The target was a diacylglycerol kinase family protein from Sphingomonas sp.

Target sequence: MDTLPRSAALVVNTKSRRGQDAFRDACRLLREAGVELISAHPVPKPDQLVKTVCEVVRDGAPMVIIGGGDGSLSSSVDHLVGTDAVFAVLPLGT

Starting antibody Fv, numbered sequentially along VH and along VL: VH: QVQLVQSGAEMKKPGASVKVSCKASGYISPNDYMHWVRQAPGQGLEWMGWINMSSGETNYAQKFQDWVTMTRDTSINTAYMELRLRSDDTAVYYCARGRVAYLPNLLLDWGQGTLVTVSS VL: DIQMTQSPSFLSASVGDRVTITCRASQGVGIYLAWYQQKPGKAPKLLIYAAEVWKRGVPSRFGGSGSGTEFTLTISSLQPEDFATYYCQQTYSDPATFGPGTKVEIK

Computed backbone of the complex, before any changes:
């Protein structure tokens, strides 16, 4: 098993009710898995998603967990090439 | 970690103005909002409005629209709240930091509060 | 504007008791609800946001639940340091409105 950071920031697109439910599920699942959430960000405005991820990286999050649908996850990660943070994707249904 | 330090207590008469400062130190995001919240003695919390620390854009609660002015000085990371005082404006005035990237109205860090006493 | 109410306005409980505080919004706010603790003479402190996510460092005895228009804050085993007033706040829209508060006293 890789030695992943045990603390992370969570960022989820919560524009929809499904996204809000996914955010709650992600928080619960990560805590049950023993991940310390430094911060958790329900982002209701999709155009703020990349900005939110950049800010948590600047805050020094050792890992950033991005939850949501396949399309929005791809575009978020494309803006983060060249950073030192570990990125993980949490598929939350859709 | 962010710290917010407010100016000291003020005693004023009705009709005067007060200008409360709130200096932020630590990590400051370009998308930080500074909110102002007041609390009359023995009462609850009342939101007054916010200023975008980057753009200077403001949004005031309707009750305060004609009475409050919020400004900031980005060179010293300081927000200001100026209020034209009426006799019922005695309260502790708090600044509180929000971030667009989180939830804009979530108040992550609070100043220590500034007591403004209005007496005849 | 979204009006917030809380119940009870005041409660008195013993150390170790389970305490529940209810917050209601006049219209749906999704999960966008925060809870603050304020001790006498101090600024409020954020406890819980997004209805049930507690801020880093908040004791695990604090829990939040709810969505839409009805929310609860629970303290599972009340401690002497939990004597405070608790405020809910909707973070859904401007103006950011608070509940009137619930004062918790320790017997």
């Amino acid at each position: 098993m890789d030695t992943l950071p045990r603390s992370a920031a969570l960022v989820v697109n919560t524009k929809s009710r499904r996204g809000q439910d996914a955010f709650r599920d992600a928080c619960r699942l990560l805590r049950e898995a023993g991940v310390e959430l430094i911060s958790a960000h329900p982002v209701p405005k999709p155009d703020q998603l990349v900005k939110t991820v950049c800010e948590v990286v600047r805050d020094g999050a050792p890992m950033v967990i991005i939850g949501g649908g396949d399309g929005s996850l791809s575009s978020s990660v494309d803006h983060l090439v060249g950073t030192d943070a570990v990125f993980a994707v949490l598929p939350l249904g859709t | 970690q962010v710290q917010l330090v407010q100016s000291g207590a003020e005693m004023k008469k009705p009709g005067a103005s007060v200008k409360v400062s709130c200096k932020a130190s630590g990590y400051i995001s370009p998308n930080d909002y500074m909110h102002w919240v007041r609390q009359a003695p023995g009462q609850g919390l009342e939101w007054m409005g916010w200023i975008n620390m980057s753009s200077g854009e403001t949004n005031y609660a309707q009750k305060f629209q004609d009475w409050v002015t919020m400004t900031r000085d980005t060179s010293i990371n300081t927000a200001y709240m100026e209020l034209r005082l009426r006799s019922d404006d005695t309260a502790v005035y708090y600044c509180a930091r929000g971030r667009v990237a989180y939830l804009p109205n979530l108040l992550l860090d609070w100043g220590q509060g500034t007591l403004v006493t209005v007496s005849s | 504007d979204i009006q917030m109410t809380q119940s009870p306005s005041f409660l008195s409980a013993s150390v170790g008791d389970r305490v529940t505080i209810t917050c209601r919004a006049s219209q749906g706010v999704g999960i966008y609800l925060a809870w603050y603790q304020q001790k006498p003479g101090k600024a409020p402190k954020l406890l819980i946001y997004a209805a049930e996510v507690w801020k880093r460092g908040v004791p695990s005895r604090f829990g939040g639940s709810g969505s839409g228009t009805e929310f609860t804050l629970t303290i599972s085993s009340l401690q002497p340091e939990d004597f405070a007033t608790y405020y809910c706040q909707q973070t859904y829209s401007d103006p950011a409105t608070f509940g009137p508060g619930t004062k918790v006293e320790i017997k």

All structures and binding effects here were predicted by a model, so experiments could disagree.

Round 1 introduced VL T91V, which was predicted to improve binding and became the running best. The mutation replaced a hydroxyl with a methyl group in CDR-L3. Neither residue held a steady contact with the target, and VH Tyr27 lost its packing against target Asp59, so the contacts did not explain the gain.

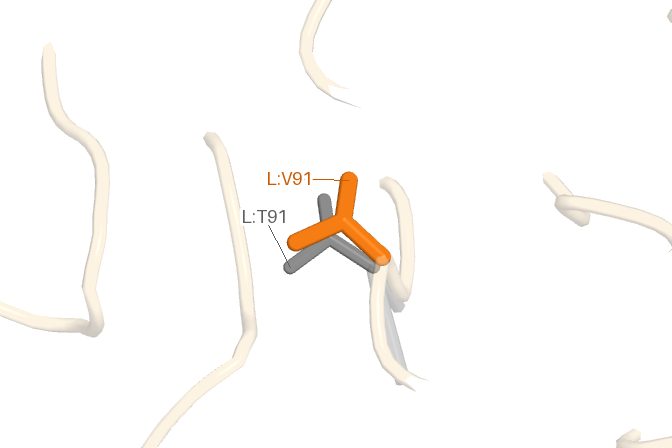
VL T91V, with the old side chain gray and the new one orange; target residues, blue in close-ups, were too distant to draw. Only one of the repeated predictions is pictured each time, with dashes for its possible hydrogen bonds; a bond that most other predictions lack is treated as absent in the text.

In round 2, VH S29H left predicted binding about the same and was not kept. The CDR-H1 serine had hydrogen-bonded to target Glu55, whereas histidine bonded to Asp59, one helical turn away. Exchanging one acidic partner for another may have been a roughly even trade.

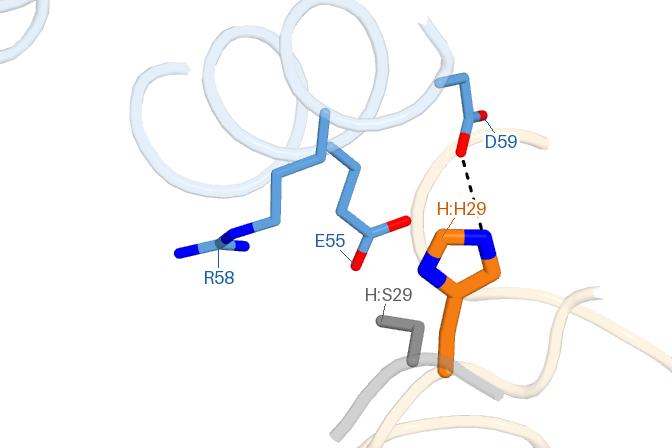
VH S29H beside target Glu55, Arg58 and Asp59.

Round 3 combined VH S29R + VL Y32D, and predicted binding was far weaker than for the running best. VL Tyr32 in CDR-L1 had hydrogen-bonded to target Thr14 and rested against Gln20, Pro42 and Pro44. A short, charged aspartate would probably cover that patch poorly. However, the complex could not be modelled reliably, and the serine that bonded to target Glu55 had also changed, so the cause remained open.

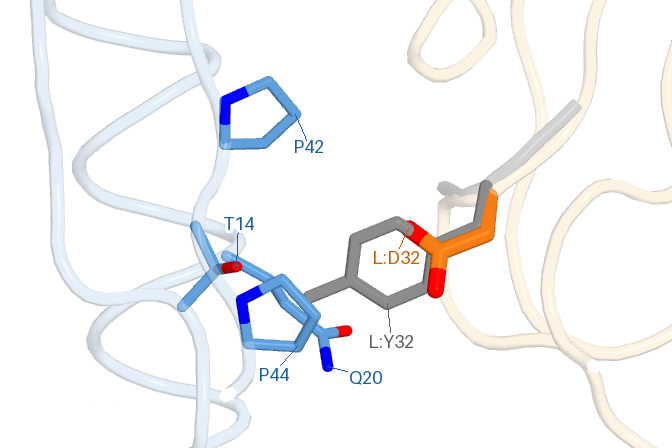
VL Y32D with target Thr14, Gln20, Pro42 and Pro44.

VL Y49A, in round 4, was computed to be highly unfavorable. This framework tyrosine had lain against target Ala40 and hydrogen-bonded to its backbone. No dependable binding arrangement emerged with alanine, suggesting that the ring, its hydroxyl or both helped seat the antibody on that strand.

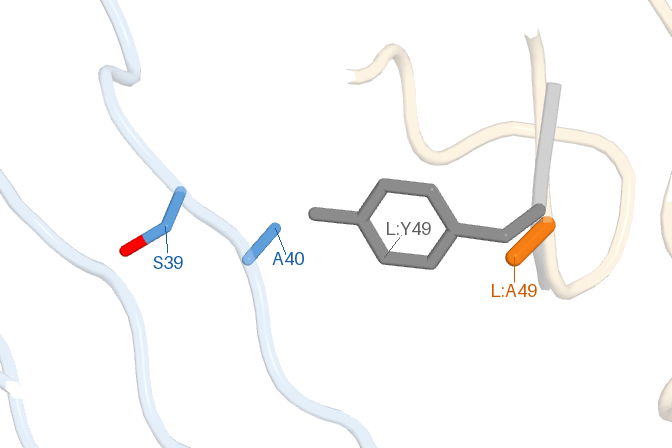
VL Y49A near target Ser39 and Ala40.

Round 5 tried VH V100L, which outperformed the running best in silico and was carried forward alongside VL T91V. The CDR-H3 valine had only grazed target Gln48, while leucine packed against both Gln48 and Lys51. Its extra reach probably let it meet the nonpolar stems of these polar helix residues.

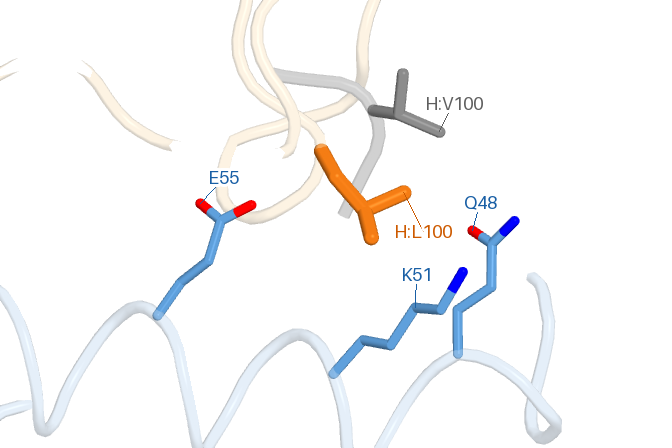
VH V100L with target Gln48, Lys51 and Glu55.

With VH N31W + VL Y32R in round 6, the antibody was predicted to bind much more weakly. VH Asn31 in CDR-H1 had hydrogen-bonded to target Glu55, and VL Tyr32 to Thr14. Tryptophan may have been too bulky, or arginine a poor substitute for a flat ring, but the variant gave no trustworthy structure and neither mutation was tested alone.

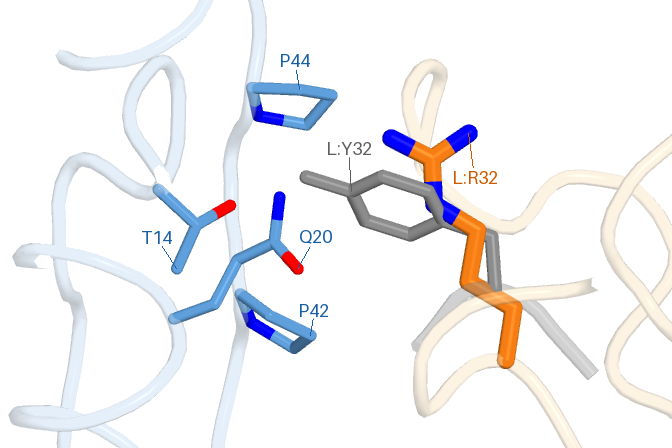
VL Y32R with target Thr14, Gln20, Pro42 and Pro44.

Round 7 paired VL Y49V + VL A51L and was predicted to impair binding severely. In CDR-L2, leucine packed against target Arg24, which alanine had hardly reached. Valine, though, lost the tyrosine's hydrogen bond to target Ala40 and merely brushed Phe23 and Pro42, while CDR-H3 contacts rearranged. Given round 4, losing the tyrosine was a plausible cause, although the leucine could have contributed.

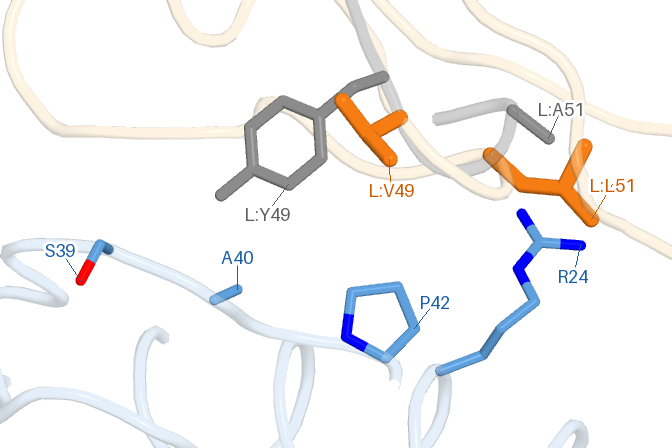
VL Y49V + VL A51L with target Arg24, Ser39, Ala40 and Pro42.

In round 8, VH Y27F + VH A101V underperformed the running best in silico. Phenylalanine in CDR-H1 did not maintain the tyrosine's contact with target Arg58. Valine in CDR-H3 preserved the backbone hydrogen bond to target His41 and the packing against Glu55, and also reached Thr52. Either the missing hydroxyl or the added bulk could have been responsible.

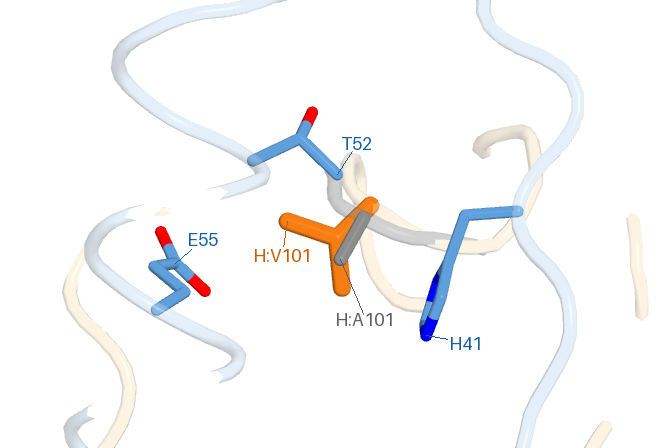
VH A101V among target His41, Thr52 and Glu55.

Round 9 brought VH Y102R, and predicted binding was far weaker. The CDR-H3 tyrosine had rested on target Ser39 and His41. Arginine still touched His41 and formed salt bridges with target Glu55 and Asp59, but VH Ala101 lost its backbone hydrogen bond and VH Leu100 left target Lys51. Those acids were already paired with VH Arg99, so another arginine may have added little while disturbing the loop.

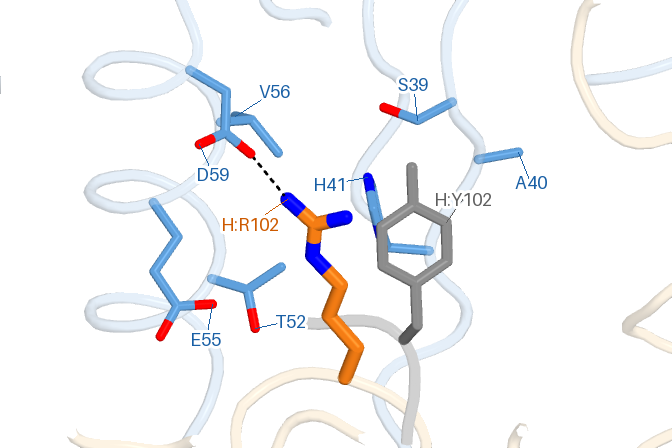
VH Y102R with target Ser39, Ala40, His41, Thr52, Glu55, Val56 and Asp59.

VH A101P followed in round 10 and was computed to be strongly unfavorable. The backbone hydrogen bond to target His41 vanished, and proline only skimmed Gln48, Lys51 and Glu55. VH Leu100 also lost its packing, and VH Arg99 its salt bridge to target Glu55. Proline lacks an amide hydrogen and restricts backbone angles, either of which could have unseated the loop.

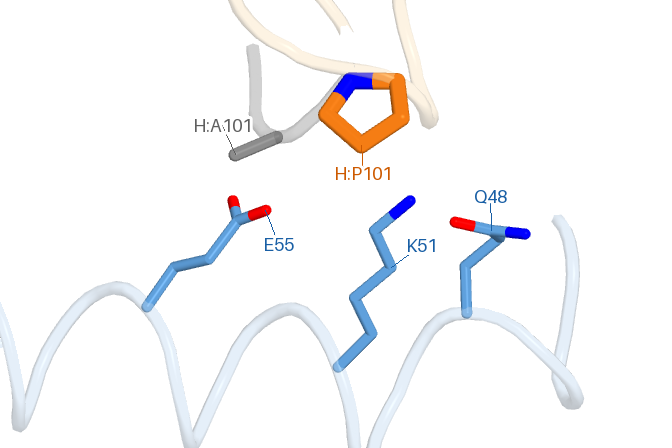
VH A101P near target Gln48, Lys51 and Glu55, with the old binder laid onto the new pose.

Round 11 tested VH L100A, which was predicted to impair binding. Alanine made no lasting contact where leucine had met target Gln48 and Lys51. This supported the inference from round 5 that the position benefited from a side chain long enough to reach the helix.

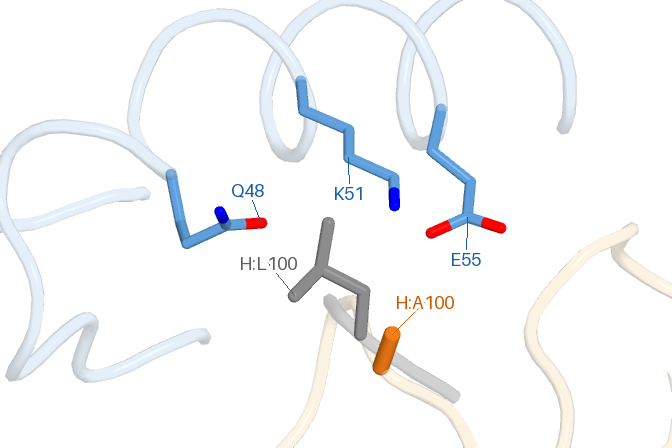
VH L100A with target Gln48, Lys51 and Glu55.

In round 12, VH R99A underperformed by a wide margin in silico. Shortening this CDR-H3 arginine removed its salt bridges to target Glu55 and Asp59. The hydrogen bond from VH Ser29 and the packing of VH Leu100 went too, suggesting that the charge pairing also held nearby residues against the helix.

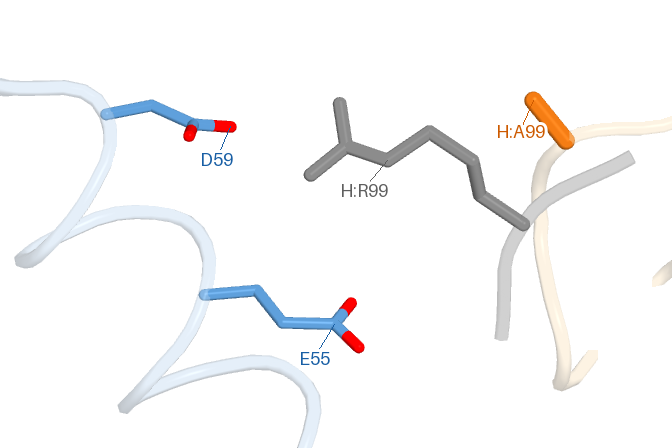
VH R99A opposite target Glu55 and Asp59.

VH L103N, in round 13, was computed to be roughly neutral, leaving the running best unchanged. The CDR-H3 leucine had touched target Pro42 and Pro44, whereas asparagine found no stable partner. Other contacts shifted, with VL Ile31 picking up target Pro42, which may have compensated.

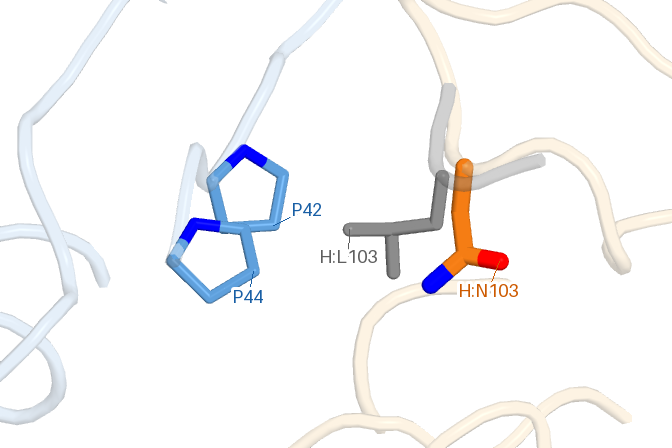
VH L103N beside target Pro42 and Pro44.

Round 14 tried VH R99F, and the variant was predicted to bind far more weakly. Phenylalanine lay against target Asp59 but could form no salt bridges, and VH Leu100 and VH Ala101 both lost contacts. Together with round 12, this suggested that bulk alone could not replace arginine's positive charge.

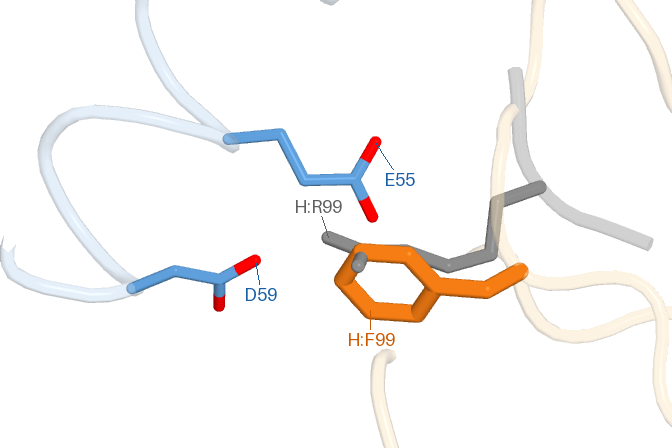
VH R99F opposite target Glu55 and Asp59.

In round 15, VH L106T + VL I31L gave stronger predicted binding, and both mutations joined the running best. In CDR-L1, leucine kept isoleucine's packing against target Gln20 and Phe23 and added Pro42, while giving up Arg24 and a backbone hydrogen bond to Gln20. VL Ala50 also gained target Pro42, and VL Val53 gained Ala40. VH position 106 in CDR-H3 had no persistent target contact before or after. A better nonpolar fit was one possible explanation, but an indirect effect of the threonine could not be excluded.

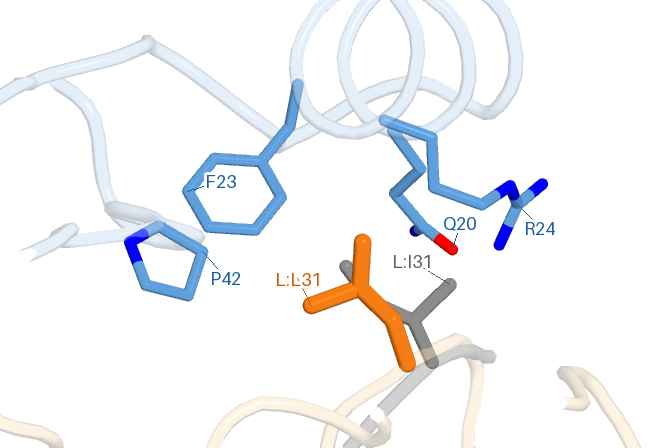
VL I31L with target Gln20, Phe23, Arg24 and Pro42.

Round 16 introduced VH L100T, which was computed to be highly unfavorable against the updated running best. Threonine retained contact with target Gln48 but not Lys51, and hydrogen bonds from VH Ser29 to target Glu55 and from VL Tyr32 to the target Thr14 backbone disappeared. Like valine and alanine, it probably lacked leucine's reach, and its hydroxyl may have suited the site poorly.

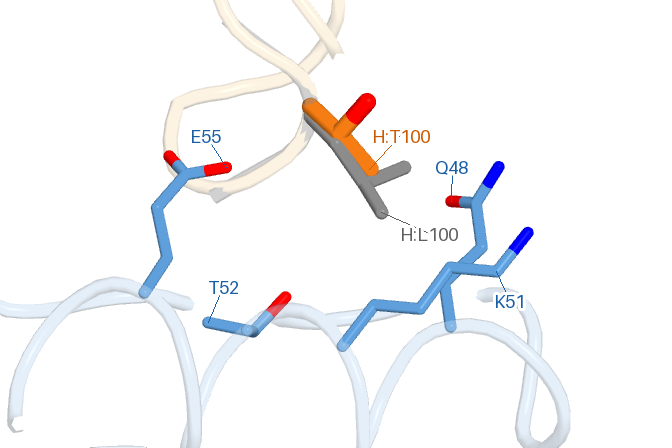
VH L100T with target Gln48, Lys51, Thr52 and Glu55.

The best design overall carried VH V100L + VH L106T + VL I31L + VL T91V. It had a confidently modelled interface and was predicted to bind far more tightly than the starting antibody.

Final sequence: VH: QVQLVQSGAEMKKPGASVKVSCKASGYISPNDYMHWVRQAPGQGLEWMGWINMSSGETNYAQKFQDWVTMTRDTSINTAYMELRLRSDDTAVYYCARGRLAYLPNTLLDWGQGTLVTVSS VL: DIQMTQSPSFLSASVGDRVTITCRASQGVGLYLAWYQQKPGKAPKLLIYAAEVWKRGVPSRFGGSGSGTEFTLTISSLQPEDFATYYCQQVYSDPATFGPGTKVEIK

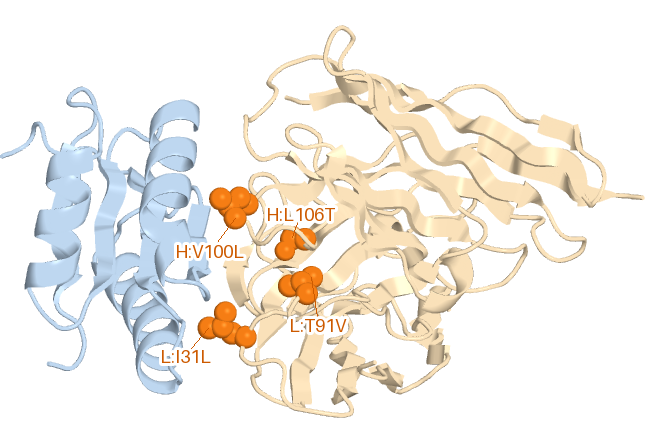
The whole final complex, with the target pale blue, the binder pale orange and the mutated side chains as orange spheres.

Along the target's helix, the predictions favored arginine at VH 99 to pair with Glu55 and Asp59, and the nonpolar reach of leucine at VH 100 against Gln48 and Lys51. Along the target's strand, they favored alanine at VH 101 with its backbone bonded to His41, tyrosine at VH 102 over Ser39 and His41, and tyrosine at VL 49 bonded to Ala40. Support for tyrosines at VH 27 and VL 32, asparagine at VH 31 and leucine at VL 31 came only from paired mutations. VH 29 tolerated histidine, and VH 103 asparagine.

The predictions disfavored neutralizing VH 99, shortening VH 100, placing proline at VH 101 or shrinking VL 49. They also disfavored arginine at VH 102, whose new salt bridges came with the loss of existing CDR-H3 contacts.